User: What surface of the target does this minibinder cover? The target is a DivIVA domain-containing protein from Saccharothrix.

Target sequence: MSFTSHAGKVRDPTLPHAHRVSALKSCVQLYHPLGFQETLEFLRTTAGRFERDENALLAALEVLEQSRAAWQAAVAEYAERRRAEKRAGSRVPREPNPYRPTRWYG

Starting binder: MRELRAAIARLSESERRQVRKTLNLLFRRARRSRRPGLSRSRVRALLVMAQGYFRRISRRLGEFGAIVLREFDASPYGESSWQRFFEELRRLFQ

Backbone model:
Amino acid sequence: MSFTSHAGKVRDPTLPHAHRVSALKSCVQLYHPLGFQETLEFLRTTAGRFERDENALLAALEVLEQSRAAWQAAVAEYAERRRAEKRAGSRVPREPNPYRPTRWYG
Amino acid sequence: MRELRAAIARLSESERRQVRKTLNLLFRRARRSRRPGLSRSRVRALLVMAQGYFRRISRRLGEFGAIVLREFDASPYGESSWQRFFEELRRLFQ
């Protein structure tokens, strides 16, 4: 199931809050730049007690989404630079790929 | 750091306060590590997370976060020098 599908569940007010919190954790499983637990802790610190508070839950998701979008933009920017280098005849990257990590698992 | 100083000059006092708060929080997280030198990829992950938070607050803060990432990526930081990067960045907000 995709990040976007889980985010939809977080935003779905017809679901029990506990299910919406589980959906947030699933989003973090798919995108956790600090590791799973540290990413959750960052979200608790910046957005609040999302386990108990709906506004904190939605704020946490927004923080996570903005971070993911920024990461995706950085990946796309690197890919564009690589294409430009290849068009100029360079087969060896000028920069190592800073985004070719293993998955975002903690 | 020239681009960072220019970006900081454009921030409102409220936005500067938010950056100070976030940097202090990230710095405390880094200091709680049993290993003083977090890996470069882990430090970068913290900056990505902060950038996402900044974009939620304002367009200017999002742009600032992107500049921070570019400056970090352009620098040859080893494990022991990432604290210097954070300290220098925090100093610009004092």
């Amino acid at each position: 199931m995709s990040f976007t599908s889980h985010a939809g569940k977080v935003r779905d007010p017809t679901l029990p809050h506990a299910h919406r919190v589980s959906a947030l954790k699933s989003c973090v499983q798919l995108y956790h730049p600090l590791g799973f637990q540290e990413t959750l802790e960052f979200l608790r610190t910046t957005a609040g007690r999302f386990e108990r508070d709906e506004n904190a839950l939605l704020a946490a998701l927004e923080v996570l989404e903005q971070s993911r979008a920024a990461w995706q933009a950085a990946v796309a920017e690197y890919a564009e630079r690589r294409r430009a280098e290849k068009r100029a005849g360079s087969r060896v990257p000028r920069e190592p790929n800073p985004y070719r990590p293993t998955r975002w698992y903690g | 750091m020239r681009e960072l100083r220019a970006a900081i000059a454009r921030l409102s006092e409220s936005e500067r306060r938010q950056v100070r708060k976030t940097l202090n929080l990230l710095f405390r997280r880094a200091r709680r590590s049993r290993r003083p030198g977090l890996s470069r990829s882990r430090v970068r992950a913290l900056l990505v997370m902060a950038q996402g938070y900044f974009r939620r607050i304002s367009r200017r803060l999002g742009e600032f976060g992107a500049i921070v990432l570019r400056e970090f990526d352009a620098s040859p930081y080893g494990e022991s020098s990432w604290q210097r990067f954070f300290e220098e960045l925090r100093r610009l907000f004092q």

Reply: The binder's second and third helices cover a mostly helical surface. It includes a nonpolar patch formed by the target's Pro33, Leu34, Phe42 and Val63, bordered by acidic Glu38, Glu41 and Glu62. All structures and effects described here come from computation, with nothing measured.

User: What does glycine in place of Arg55 do in the binder's third helix?

Reply: Predicted affinity is about the same, so the parent sequence, the best design so far, stays. Arginine hydrogen-bonds to target Gln66 and rests against it, while glycine makes no lasting contact. That bond appears dispensable.

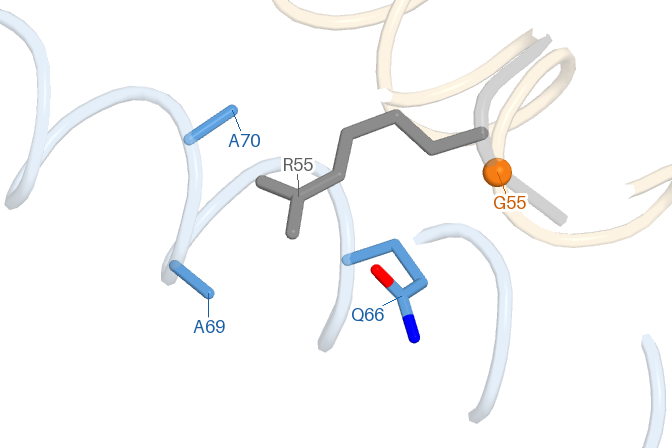
Glycine in place of Arg55 near target Gln66, Ala69 and Ala70, with the old side chain gray, the new residue orange and target residues blue. Throughout, dashed lines are the polar contacts of just the one model drawn; the description keeps to bonds found in a majority of the models.

User: What about isoleucine in place of Ala45 and valine in place of Tyr53, on the same helix?

Reply: This pair far outperforms the parent sequence in silico and is carried forward. The binder shifts, and where alanine touched target Pro33, isoleucine reaches target Trp71 and Tyr99. Valine keeps tyrosine's contacts with target Thr46 and Val63 and adds Phe42. Branched nonpolar side chains plausibly fit these surfaces more closely, though neither mutation is tested alone.

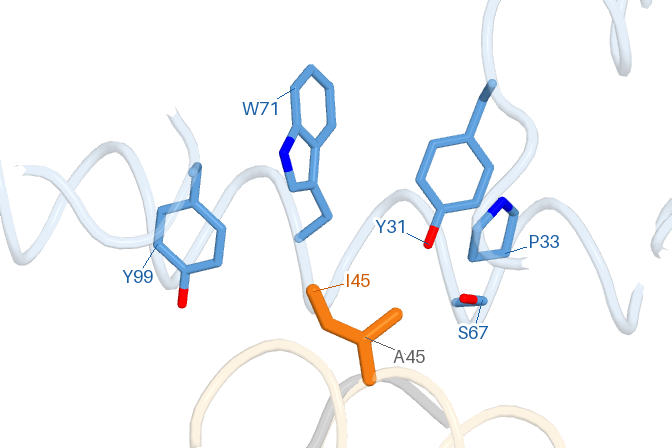
Isoleucine in place of Ala45 near target Pro33, Trp71 and Tyr99, with the old binder overlaid on the new pose.

User: And isoleucine in place of Leu26, phenylalanine in place of Arg29 and glutamate in place of Arg42?

Reply: Predicted affinity hardly moves, and none is kept. On the second helix, isoleucine retains target Phe42 but loses Leu34, while phenylalanine leaves target Glu38 and Glu41 for Pro33, Leu34 and Arg103. On the third, glutamate trades a hydrogen bond to the target's Pro33 backbone for contact with its Trp104. Gains and losses may cancel.

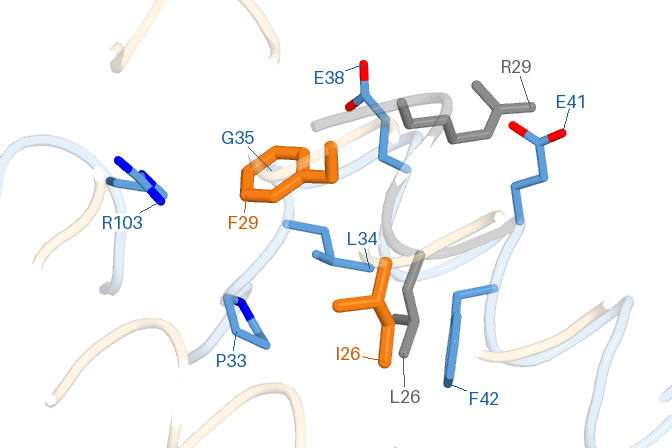
Phenylalanine in place of Arg29 and isoleucine in place of Leu26, near target Pro33, Leu34, Phe42 and Arg103.

User: How does a step with isoleucine in place of Leu26, valine in place of Arg56 and proline in place of Tyr77 fare?

Reply: Predicted affinity is far lower. In the parent sequence, Leu26 touches target Leu34 and Phe42, Arg56 touches target Ala59, and Tyr77 sits in a loop with no stable target contact. The variant cannot be placed reliably, so contacts cannot show which mutation is responsible.

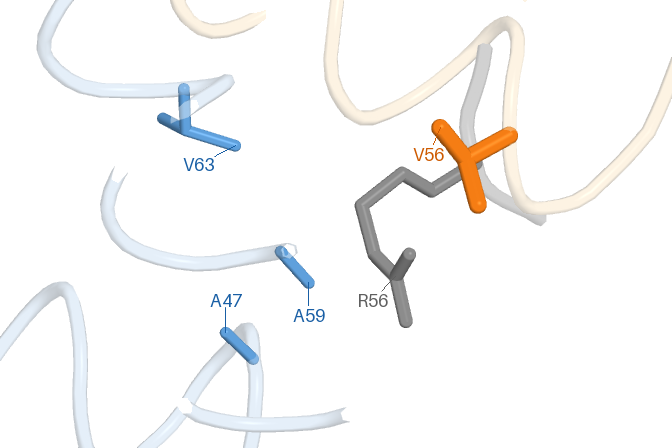
Valine in place of Arg56, overlaid on the earlier pose near target Ala47, Ala59 and Val63.

User: What follows from glutamine in place of both Arg34 and Met49?

Reply: The variant underperforms badly in silico. Binder Arg34, in a loop, has no regular partner, but Met49 nestles among target Pro33, Phe42, Val63 and Ser67. A polar amide in that largely oily site is the likelier problem, although the mutations come together and yield no dependable pose.

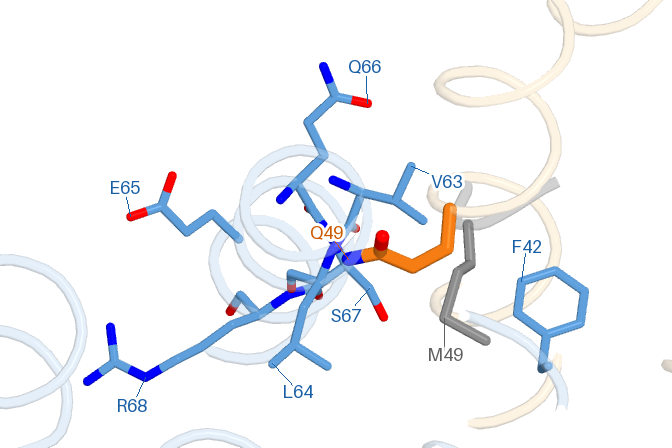
Glutamine in place of Met49, overlaid on the earlier pose near target Phe42, Val63 and Ser67.

User: What about valine in place of Thr22, phenylalanine in place of Leu25 and lysine in place of Arg34?

Reply: In silico this is level with the parent sequence, which stands. Valine meets target Phe42 as threonine does. Phenylalanine also keeps target Phe42, exchanging Thr45 for Leu34 and Glu41, and lysine finds no steady partner. This stretch of the second helix seems to tolerate different nonpolar shapes.

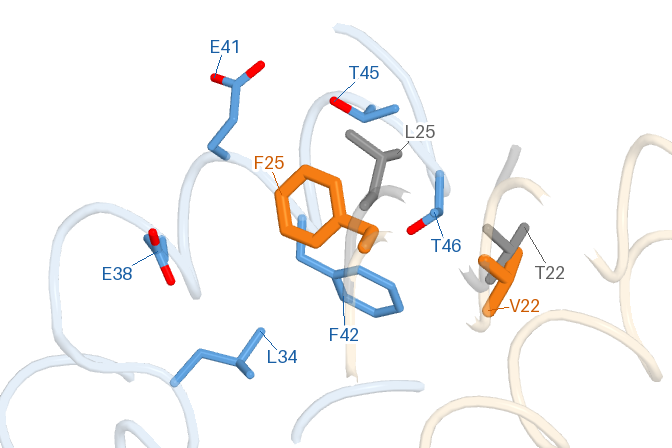
Phenylalanine in place of Leu25 and valine in place of Thr22, near target Leu34, Glu41, Phe42 and Thr45.

User: And lysine in place of Leu26?

Reply: Predicted affinity is much lower. Leucine lies against target Leu34 and Phe42, whereas the lysine variant has no trustworthy pose. Burying a charge between those nonpolar residues would strip away its water with little in return, which probably explains the loss.

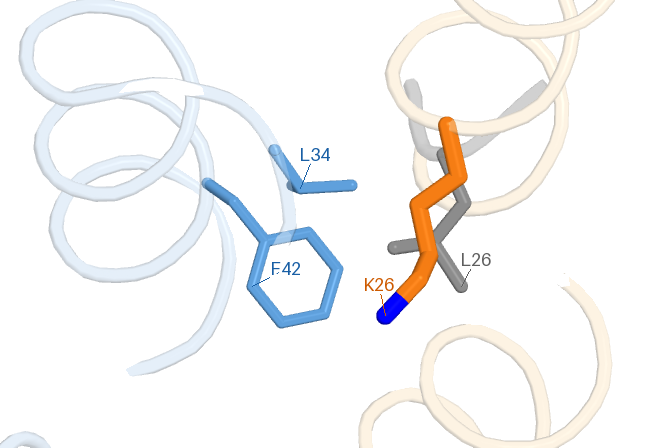
Lysine in place of Leu26, beside target Leu34 and Phe42.

User: What does arginine in place of Pro36 do?

Reply: It leaves predicted affinity essentially unchanged and is not adopted. Neither residue engages the target consistently from this loop. Binder Arg29 stops leaning on target Glu41, at no evident cost.

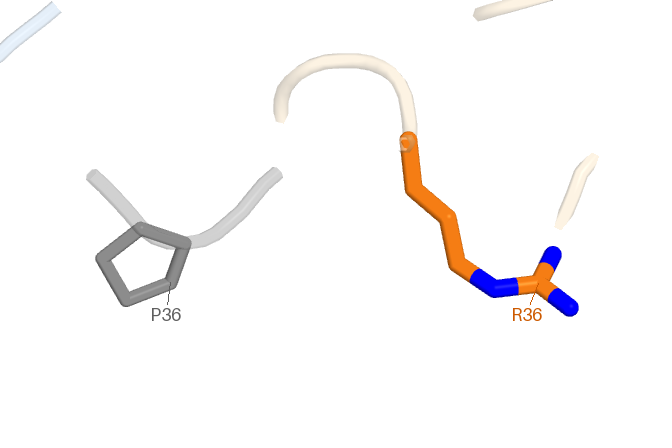
Arginine in place of Pro36, with the old binder overlaid on the new pose and no target residue close enough to draw.

User: And leucine in place of Arg29?

Reply: Predicted affinity is higher, and the mutation joins the parent sequence. Arginine lies along target Glu38 and Glu41, forming a salt bridge with the latter. Leucine still touches both and adds target Leu34 and Phe42, while binder Arg35 gains contact with target Trp104. Covering the nonpolar patch seems worth more than the salt bridge.

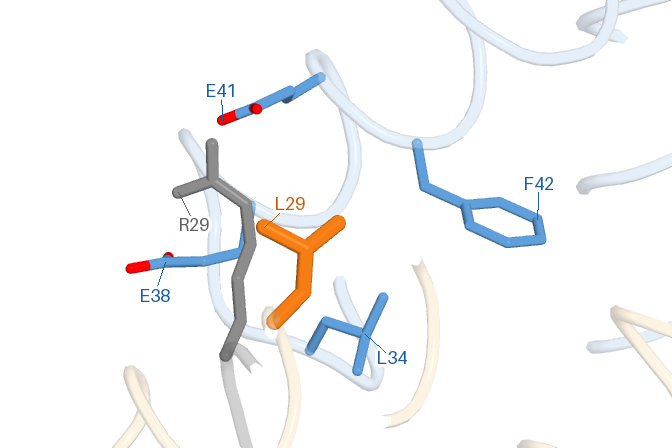
Leucine in place of Arg29, among target Leu34, Glu38, Glu41 and Phe42.

User: How does aspartate in place of Leu29 compare?

Reply: It underperforms in silico, so leucine stays. Aspartate holds none of leucine's contacts, and the salt bridge from binder Arg32 to target Glu41 also goes. A short acid is probably ill suited to a nonpolar patch flanked by glutamates.

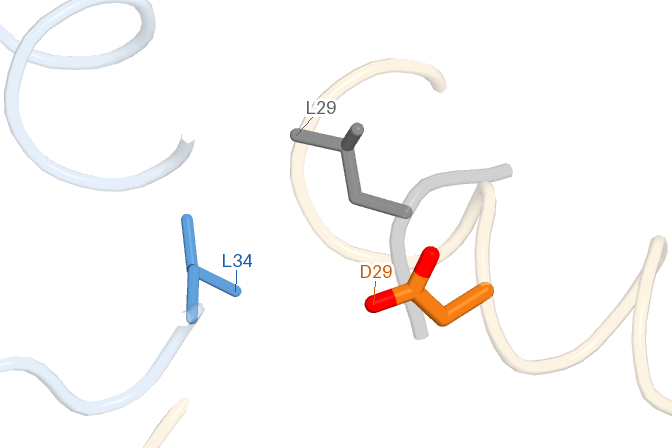
Aspartate in place of Leu29 near target Leu34, with the old binder overlaid on the new pose.

User: What about glutamate in place of Leu29 with valine in place of Ala50?

Reply: This step gives far lower predicted affinity. Glutamate touches only target Leu34 and brings its charge close to target Glu38. Valine reaches target Phe42, which alanine does not, but binder Leu26 loses both its partners. Charge repulsion and crowding by valine could each contribute.

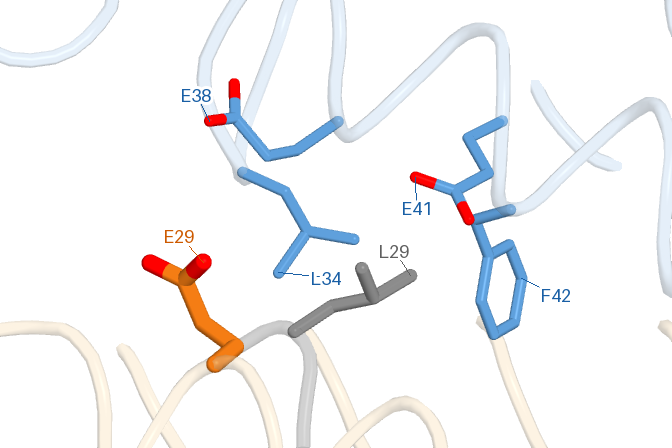
Glutamate in place of Leu29, near target Leu34, Glu38, Glu41 and Phe42.

User: And proline in place of Ile45 with alanine in place of Arg56?

Reply: The pair underperforms in silico by a wide margin. In the parent sequence, Ile45 rests on target Trp71 and Tyr99, while Arg56 touches target Ala59 and pairs with Glu62. No reliable arrangement emerges for the variant. Proline may distort the third helix, since it lacks a backbone hydrogen-bond donor, but its effect is not isolated.

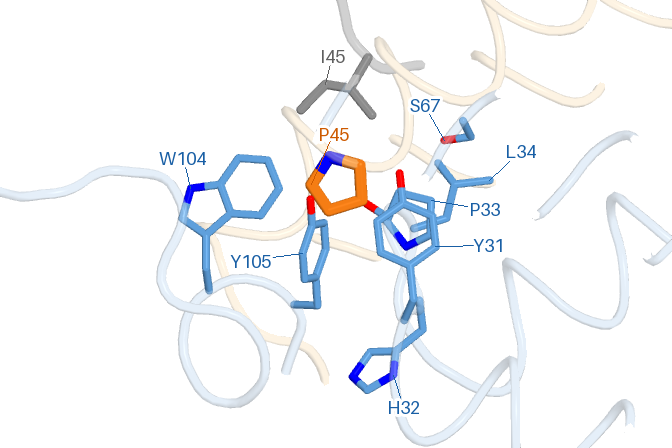
Proline in place of Ile45, overlaid on the earlier pose near target Tyr31, Pro33 and Trp104.

User: What happens with methionine in place of Leu26, arginine in place of Ser41 and glutamate in place of Leu46?

Reply: Predicted affinity is sharply lower. The binder shifts, and methionine loses target Leu34 and only grazes Phe42. On the third helix, arginine gives up serine's hydrogen bond to target Tyr99 and just brushes Pro98, while glutamate keeps target Leu34 but loses Pro33. Any of these losses could matter.

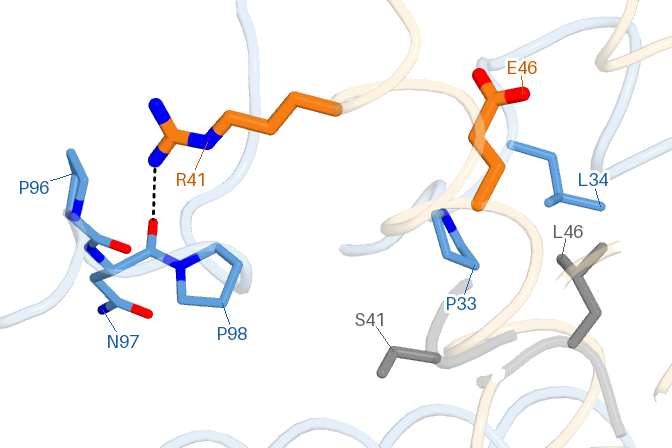
Arginine in place of Ser41 and glutamate in place of Leu46 near target Pro33, Leu34 and Pro98, with the old binder overlaid on the new pose.

User: How about asparagine in place of Arg56?

Reply: There is no clear change in predicted affinity, so the parent sequence remains. Arginine's salt bridge to target Glu62 disappears, and asparagine only skims target Ala59, Glu62 and Val63. The charge pair apparently adds little, or a new contact between binder Met49 and target Val63 compensates.

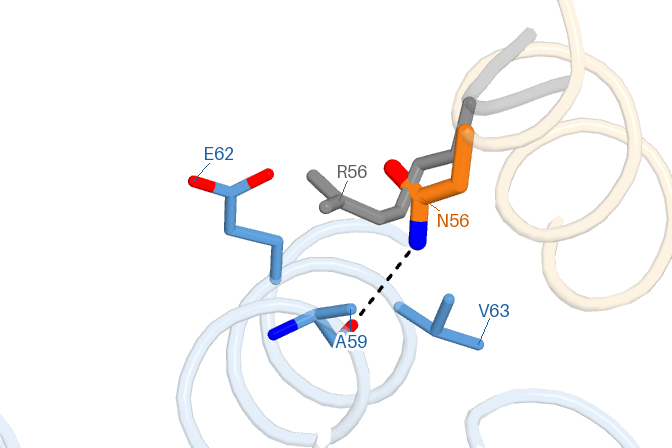
Asparagine in place of Arg56, near target Ala59, Glu62 and Val63.

User: And arginine in place of Ala6, glutamate in place of Arg42 and leucine in place of Arg56?

Reply: Together they outperform the parent sequence in silico, and all are kept. Leucine exchanges the salt bridge with target Glu62 for a nonpolar seat on Ala47, Ala59 and Val63. Where binder Arg42 only brushes the surface, glutamate forms a salt bridge with target Arg103 and lies against Trp104. Position 6, in the binder's first helix, has no steady contact either way. Either interface mutation could help, though the same glutamate brings no net gain in an earlier combination.

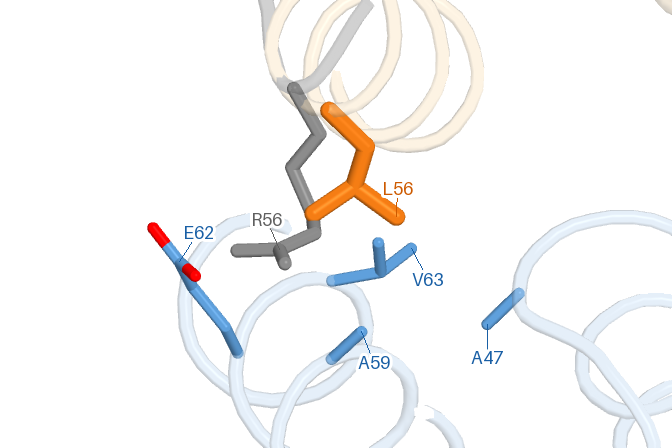
Leucine in place of Arg56, near target Ala47, Ala59, Glu62 and Val63.

User: What about alanine in place of Ser33, isoleucine in place of Leu46 and alanine in place of Val48?

Reply: Predicted affinity comes out far lower. The binder moves, and its position 33 loses target Glu38. Its position 46 leaves target Pro33 and Leu34 for Trp104, and its position 48 slips from target Ala70 to Ser67. New salt bridges form elsewhere but seemingly cannot offset reduced coverage of target Leu34 and Phe42. No single mutation can be blamed.

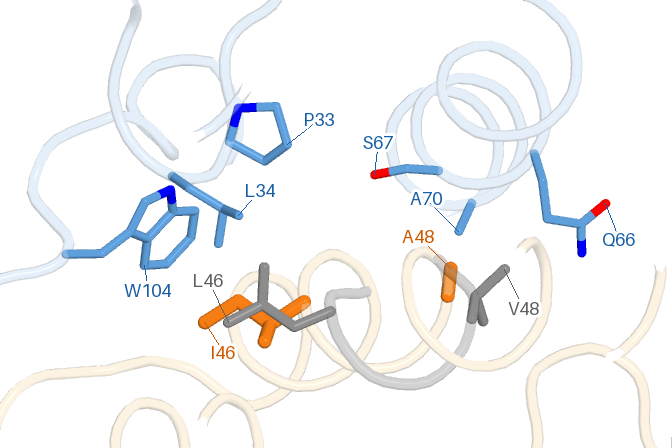
Alanine in place of Val48 and isoleucine in place of Leu46, near target Pro33, Leu34, Ser67, Ala70 and Trp104.

User: Which design is best overall?

Reply: It carries arginine in place of Ala6, leucine in place of Arg29, glutamate in place of Arg42, isoleucine in place of Ala45, valine in place of Tyr53 and leucine in place of Arg56. Its predicted affinity is far higher than the starting binder's, and its interface is modelled with confidence.

Final binder: MRELRRAIARLSESERRQVRKTLNLLFRLARRSRRPGLSRSEVRILLVMAQGVFRLISRRLGEFGAIVLREFDASPYGESSWQRFFEELRRLFQ

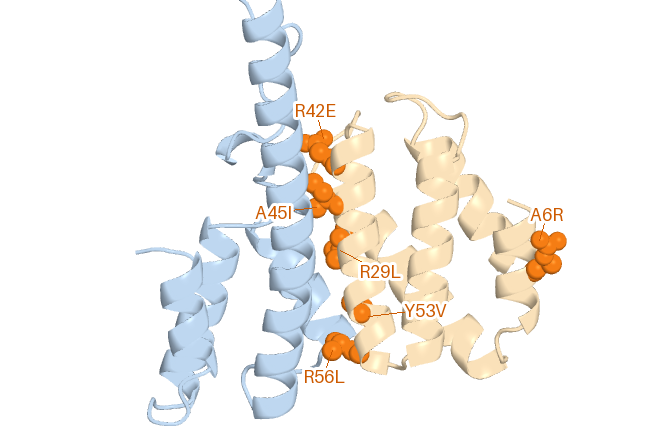
The whole final complex, with the target pale blue, the binder pale orange and side chains that differ from the start as orange spheres.

User: So what does this target want from a binder?

Reply: The predictions favor aliphatic side chains along two helices. Leucines at binder positions 25, 26, 29 and 46, with methionine at 49, cover the patch around target Pro33, Leu34 and Phe42. Binder Ile45 meets target Trp71, Tyr99 and Trp104, while binder Val53 and Leu56 extend the coverage around target Val63. Single mutations support the leucines at 26 and 29; the other preferences rest on combined mutations and modelled contacts.

Polar partners suit the rim, where binder Arg32 pairs with target Glu41, binder Ser41 with target Tyr99, and binder Glu42 with target Arg103. The arginines at binder positions 55 and 56 look expendable. The predictions argue against lysine at binder position 26 and acids at 29, and more tentatively against proline at 45, an acid at 46 or a polar side chain at 49.